# Reshaping a nanobody against the MutS2 Smr domain

The target is the Smr domain of endonuclease MutS2 from Lacticaseibacillus casei: LDLRGERYDQAMADLDQYIDAALLAGYPSVTIIHGLGTGAIRNGVTQYLKRNRQVKTYGFAPQNAGGSGATIVNFK

The starting binder is a 117-residue nanobody: QVQLAESGGGLVQPGGSLRLSCSASGGTSSIGFMGWYRQAPGKQRELVASIEIIGVGITNYADSVKGRFTISRDNVEKRVYLEMNNLKPEDTAVYYCNAFDRRTFYWGQGTQVTVSS

The two are predicted to dock like this:
């Protein structure tokens, strides 16, 4: 999911919908591309993932795959 | 809005190999995953393999095909491939390409794979 260039409220809505659909589809892991920017979208993504009970782990992508501009999410 | 076209199915002997191809067209920029499902007669459709299109390229395989099947992608051509090796009669099914576009699943028409002596 690529959230770059979206407004914060829209990005959080898109994130929530994507995670719900990905869980329903049975994907064990997804990548969220949020970029660096001001850090607002990145911080919002991190807080969402902390609150989501279906998330097992999450972390920034390897440097050659987006680094701190992307987050890899693993589901329970 | 996304259209999927499959090819590469057919009849093959046990131990043989096939390569399935699927191309996506239409509004493809938001596709997050593509993959292959299969459905044998009298069974539910099951995931065979999936690959992440947007992101780091996360792959997933059904346990029954690990080590025998390989999914790959060509993001320039918007294609995915399923290389199926060491085919067994239990792999006989209709194989469906799918694409996941944020919240919507798109399906191809299906291609028949038959493994029989």
């Amino acid at each position: 999911l690529d959230l770059r260039g979206e407004r914060y409220d829209q990005a959080m809505a898109d994130l929530d919908q994507y995670i719900d659909a990905a869980l329903l589809a049975g994907y064990p892991s997804v990548t969220i591309i949020h970029g660096l920017g001001t850090g607002a979208i990145r911080n919002g993504v991190t807080q969402y993932l902390k609150r989501n009970r279906q998330v097992k782990t999450y972390g920034f992508a390897p440097q050659n795959a987006g680094g701190s501009g992307a987050t890899i999410v693993n589901f329970k | 809005q996304v259209q999927l076209a499959e090819s590469g199915g057919g009849l093959v002997q046990p131990g043989g190999s096939l390569r399935l191809s699927c191309s996506a067209s239409g509004g493809t920029s938001s596709i997050g995953f593509m993959g292959w499902y299969r459905q044998a007669p009298g069974k539910q459709r099951e995931l065979v393999a999936s690959i992440e299109i947007i992101g780091v390229g996360i792959t997933n395989y059904a346990d029954s095909v690990k080590g025998r099947f390989t999914i790959s992608r060509d993001n320039v051509e918007k294609r995915v491939y399923l290389e199926m090796n060491n085919l067994k009669p239990e792999d006989t099914a209709v194989y469906y390409c799918n694409a996941f576009d944020r919240r919507t699943f798109y399906w191809g028409q299906g291609t028949q794979v038959t493994v029989s002596s």

The site combines a largely hydrophobic patch (target Y18, A21, A22, A25 and Y27), a strand (S29 to T31) and an acidic corner (E6 and D14). The nanobody's CDR3 loop covers the patch and the corner, CDR2 meets the strand, and CDR1 touches both patch and strand. Numbering is sequential along each chain and follows no antibody scheme.

All structures and outcomes here are computed, not measured. Each candidate is built on the incumbent, the best design so far, and compared with it.

## G32N/F105L

Would G32N/F105L be worth keeping? Yes, predicted binding improves greatly, and this candidate becomes the incumbent.

In CDR1, G32 only grazes target Y18, whereas asparagine rests against that ring and hydrogen-bonds to the backbone of target L1. In CDR3, leucine keeps phenylalanine's contact with target A25. The new hydrogen bond is a plausible cause, but either substitution could be responsible.

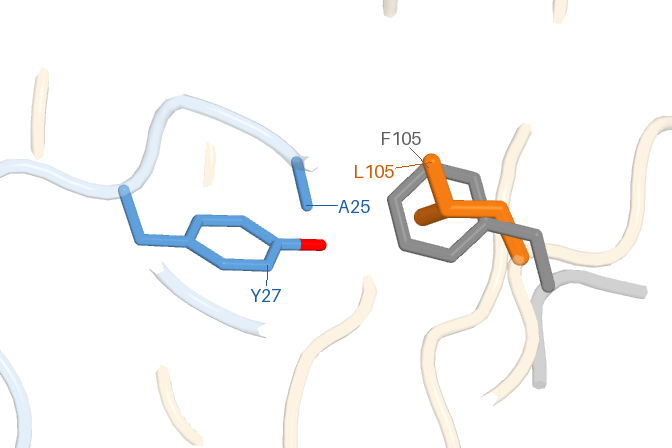
F105L is shown with the old side chain gray, the new one orange, and target A25 and Y27 blue. Throughout, dashed lines are the polar contacts of just the one model drawn; the text follows the consensus of the predictions, so the two can differ.

## E52V/F100L

Briefly, what does E52V/F100L do to binding? It is predicted to impair it severely.

The candidate has no reliable modelled placement, so we can reason only from the incumbent. There, E52 in CDR2 hydrogen-bonds to the side chain and backbone of target T31, which valine's side chain cannot do. Leucine also shrinks CDR3's F100, which covers the hydrophobic patch.

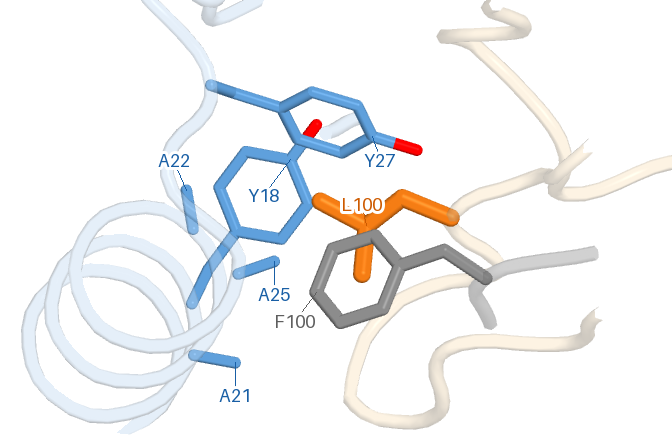
F100L is shown with target Y18, A21, A22, A25 and Y27.

## F33L/I58L

Is the predicted effect of F33L/I58L on affinity positive, negative or null? Negative.

In CDR1, F33 touches target Y27 and V30, while leucine reaches only Y27. In CDR2, L58 retains isoleucine's contacts with target S29 and V30, but nearby binder V56 loses its backbone hydrogen bond to target T31. The fit along the strand may have loosened.

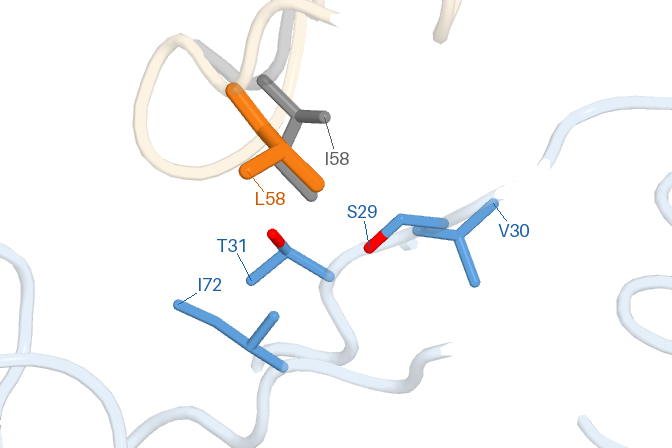
I58L is shown with target S29, V30, T31 and I72.

## G55S/L105N

Does G55S/L105N make a better, worse or equivalent binder? A far worse one, by prediction.

No dependable complex emerges. In the incumbent, CDR2's G55 skims target T31 and I33, and L105 lies against target A25. Serine may restrict the loop, and polar asparagine may be a poor partner for alanine's methyl group.

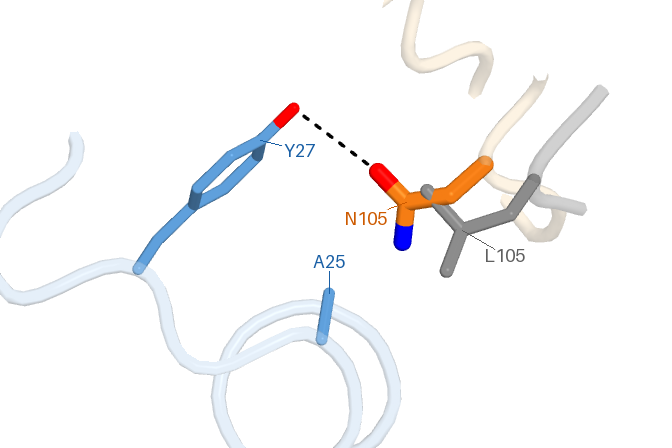
L105N appears beside target A25 and Y27.

## F33L/L105F

With F33L/L105F, would the binder be expected to hold on more firmly? No, far less firmly.

The incumbent's F33 meets target Y27 and V30, and its L105 meets target A25, but the candidate cannot be placed with any certainty. F33L did less harm when paired with I58L, which hints that restoring phenylalanine at 105 is costly.

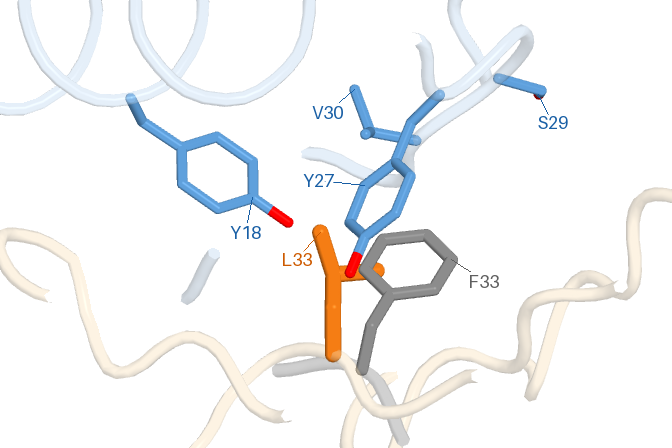
F33L appears with target Y18, Y27, S29 and V30.

## F33I/F100I

Does F33I/F100I bring a gain in affinity? Yes, predicted affinity improves, and both substitutions are carried forward.

Binder I33 keeps target Y27 and gives up V30, while I100 preserves phenylalanine's contacts with target Y18, A21, A22 and Y27. Binder G35 gains a backbone hydrogen bond to target Y27, and framework Y37 now meets target A25 and Y27. Smaller, branched side chains may let the patch settle closer, outweighing the loss of binder V56's bond to target T31 and binder I58's contact with target V30.

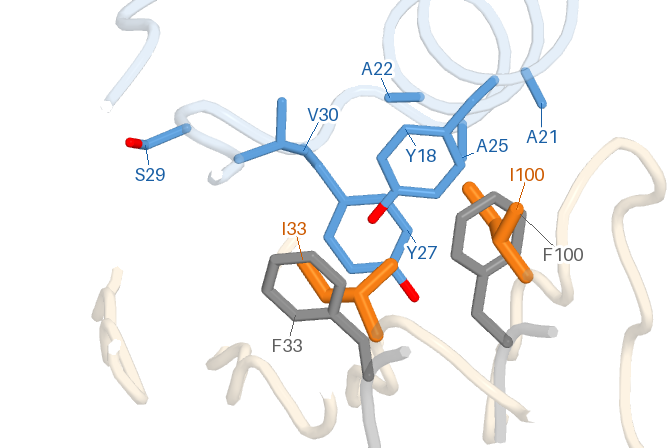
F33I/F100I is shown with target Y18, A21, A22, A25, Y27, S29 and V30.

## I54M/I58L

If I54M/I58L were adopted, would it be worth keeping? No, predicted binding declines sharply.

In CDR2, I54 brushes target L1, D2, T31 and I33, whereas methionine finds no lasting partner. Binder I58 sits against target S29 and I72, but leucine only grazes T31 and I72. Both replacements are hydrophobic, so shape probably matters here.

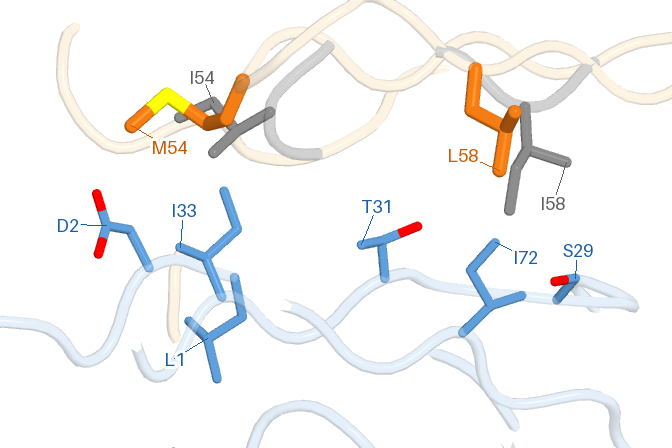
I54M/I58L is shown with target L1, D2, S29, T31, I33 and I72.

## E52H/I100L

In short, how does E52H/I100L affect predicted binding? It impairs it.

Histidine still hydrogen-bonds to target T31 and adds bonds to S29, but lacks glutamate's bond to the T31 backbone. Leucine at 100 stays on the target helix and loses target Y27. Either loss could outweigh the new contacts.

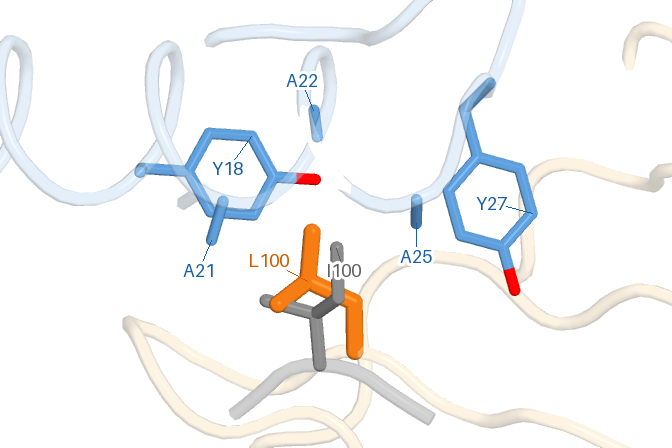
I100L appears with target Y18, A21, A22, A25 and Y27.

## E52D/I100L

Is the effect of E52D/I100L on affinity positive, negative or null? Strongly negative, as computed.

Aspartate keeps a hydrogen bond to target T31 but loses the backbone bond and the close packing. L100 retains isoleucine's partners this time, although binder G35 loses its bond to target Y27. With the same leucine present, aspartate fares worse than histidine, suggesting that reach matters more than charge at 52.

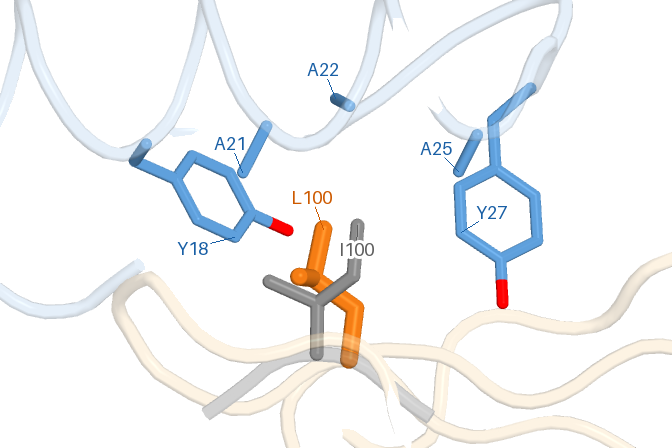
I100L is drawn against target Y18, A21, A22, A25 and Y27.

## R102K/L105F

Is the R102K/L105F binder better, worse or equivalent? It is predicted to be far worse.

In CDR3, lysine preserves arginine's salt bridges with target E6 and D14, but not its hydrogen bond to the backbone of target D2. F105 touches target A21, L24 and A25, as leucine now does, yet binder G35 and Y37 lose their hold on the patch. Arginine's broad, bond-donating tip may be missed, or the ring may displace its neighbours.

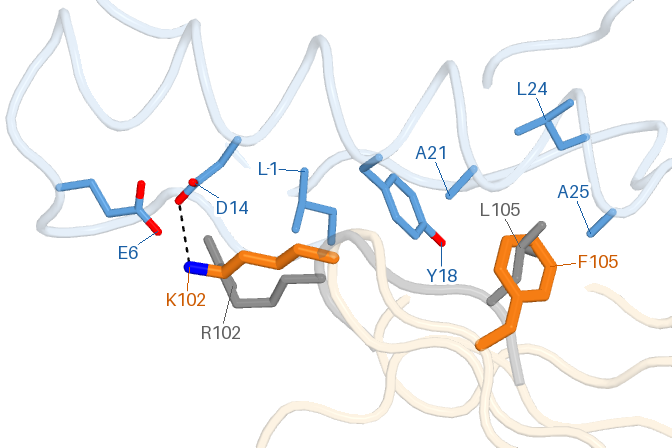
R102K/L105F is shown with target L1, E6, D14, Y18, A21, L24 and A25.

## L105S

Would L105S make the binder hold on more firmly? No, less firmly, according to the prediction.

Leucine lies across target A21, L24 and A25, while serine scarcely reaches A25. Because this substitution comes alone, it is more direct evidence that the end of the helix favors a hydrophobic partner.

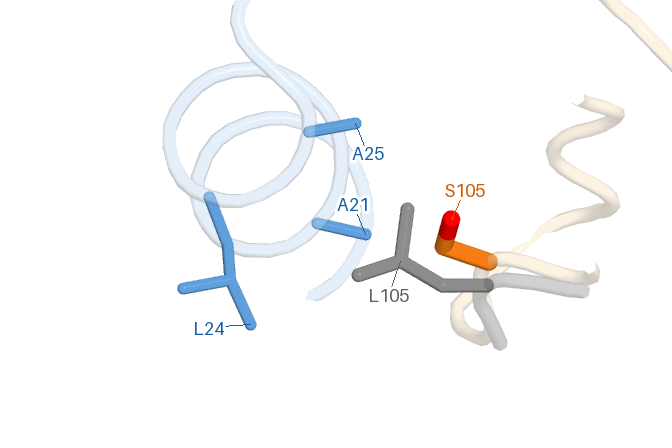
L105S appears beside target A21, L24 and A25.

## N32D

Is N32D a gain-of-affinity substitution? No, predicted affinity is about the same, and the incumbent keeps asparagine.

Both residues hydrogen-bond to the backbone of target L1 and rest against target L1 and Y18. Their shared shape seems to count for more than their difference in charge.

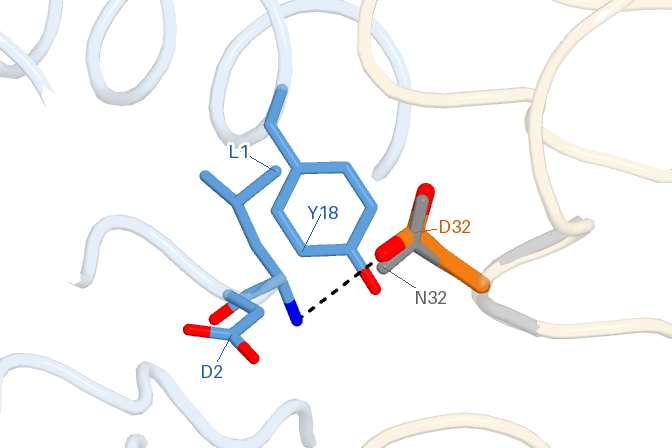
N32D is shown with target L1, D2 and Y18.

## R103N

Would R103N be worth adopting? Yes, predicted binding improves, and the candidate becomes the incumbent.

In CDR3, arginine merely leans on target Q17. Asparagine keeps that contact and hydrogen-bonds to target D14 and Q17, while binder V56 regains its backbone bond to target T31. A short amide may line up with these helix residues more readily than a long, flexible side chain.

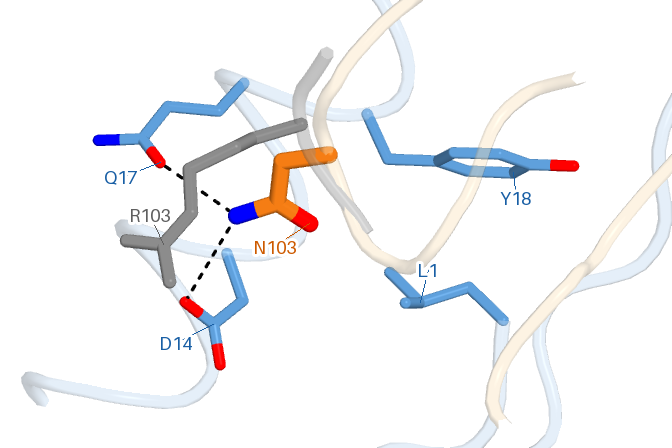
R103N appears with target L1, D14, Q17 and Y18.

## S50G/I58L

Briefly, what becomes of predicted binding with S50G/I58L? It suffers greatly.

In CDR2, S50 supports target Y27, which glycine hardly reaches. L58 keeps target S29 and adds V30 and I72, but binder N98 loses its backbone bond to target Y27, and binder N103 its bond to target D14. Removing serine may leave a gap, though I58L has appeared in other losing pairs and may share the blame.

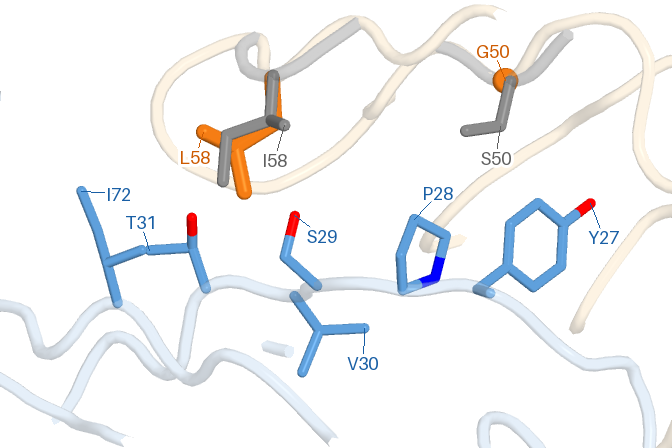
S50G/I58L is shown with target Y27, P28, S29, V30, T31 and I72.

## G55S/A99R

Is the computed effect of G55S/A99R on affinity positive, negative or null? Strongly negative.

S55 only skims target I33, much as glycine does, and CDR3's R99 engages target Y27 as faintly as alanine. These contacts explain little. Elsewhere, binder N32 and V56 lose their hydrogen bonds to target L1 and T31 respectively, so the loops may have shifted.

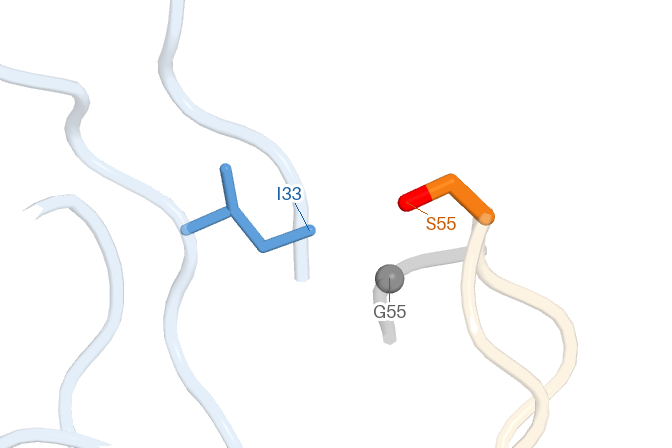
G55S is shown near target I33, with the old binder laid onto the new pose.

## G35Y

Does G35Y give a better, worse or equivalent binder? A far worse one, the prediction says.

In CDR1, G35 hydrogen-bonds to target Y27 through its backbone. The candidate has no trustworthy placement, but a bulky ring would plausibly block such a close approach.

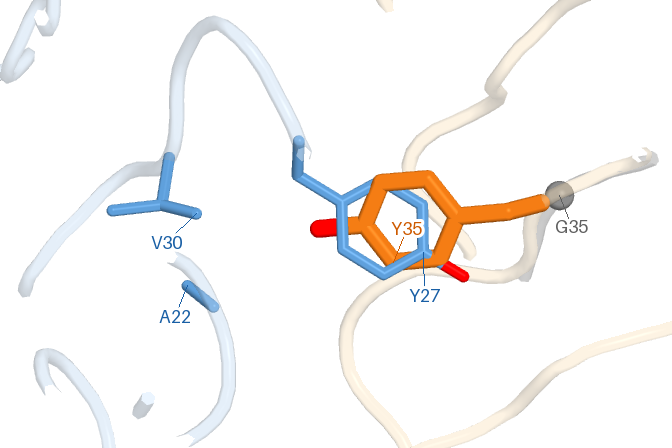
G35Y is shown with target A22, Y27 and V30, with the variant laid onto the earlier design's pose.

## G55A

With G55A, would the binder grip the target more firmly? No, its modelled grip is weaker.

Glycine's light touch on target T31 and I33 gives way to no consistent contact, and neighbouring binder V56 loses both its bond to target T31 and its contact with target I72. Since both candidates with serine here also lose, glycine may permit a backbone turn that other residues resist.

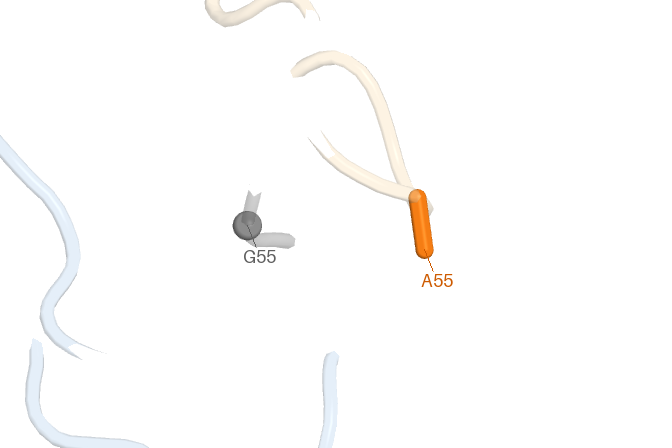
G55A is shown with the old binder laid onto the new pose and no target residue close enough to draw.

## G32N/F33I/F100I/R103N/F105L

The best design overall carries these substitutions and is predicted, with a confidently modelled interface, to bind far better than the start: QVQLAESGGGLVQPGGSLRLSCSASGGTSSINIMGWYRQAPGKQRELVASIEIIGVGITNYADSVKGRFTISRDNVEKRVYLEMNNLKPEDTAVYYCNAIDRNTLYWGQGTQVTVSS

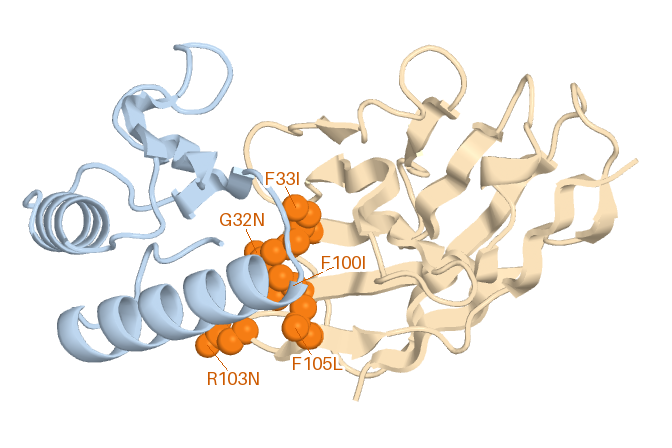
The final complex shows the target in pale blue, the binder in pale orange, and the side chains that differ from the start as orange spheres.

What, then, does this target want? At the hydrophobic patch, the predictions favor medium-sized aliphatic side chains: isoleucine at binder 33 and 100, tested as a pair, and leucine at 105. These appear to leave room for binder G35, Y37, S50 and N98 to gather around target Y27.

Around the patch, they favor polar groups of suitable reach. Binder E52 bonds to target T31, R102 bridges target E6 and D14, and N103 bonds to target D14 and Q17. At binder 32, either asparagine or aspartate serves target L1.

The predictions argue against bulk at binder 35, a side chain at 55 and a small polar residue at 105. Less certainly, because the evidence comes from pairs, they also discourage replacing binder S50, E52, I54, I58, A99 or R102, and using leucine at 33 or 100 or phenylalanine at 105.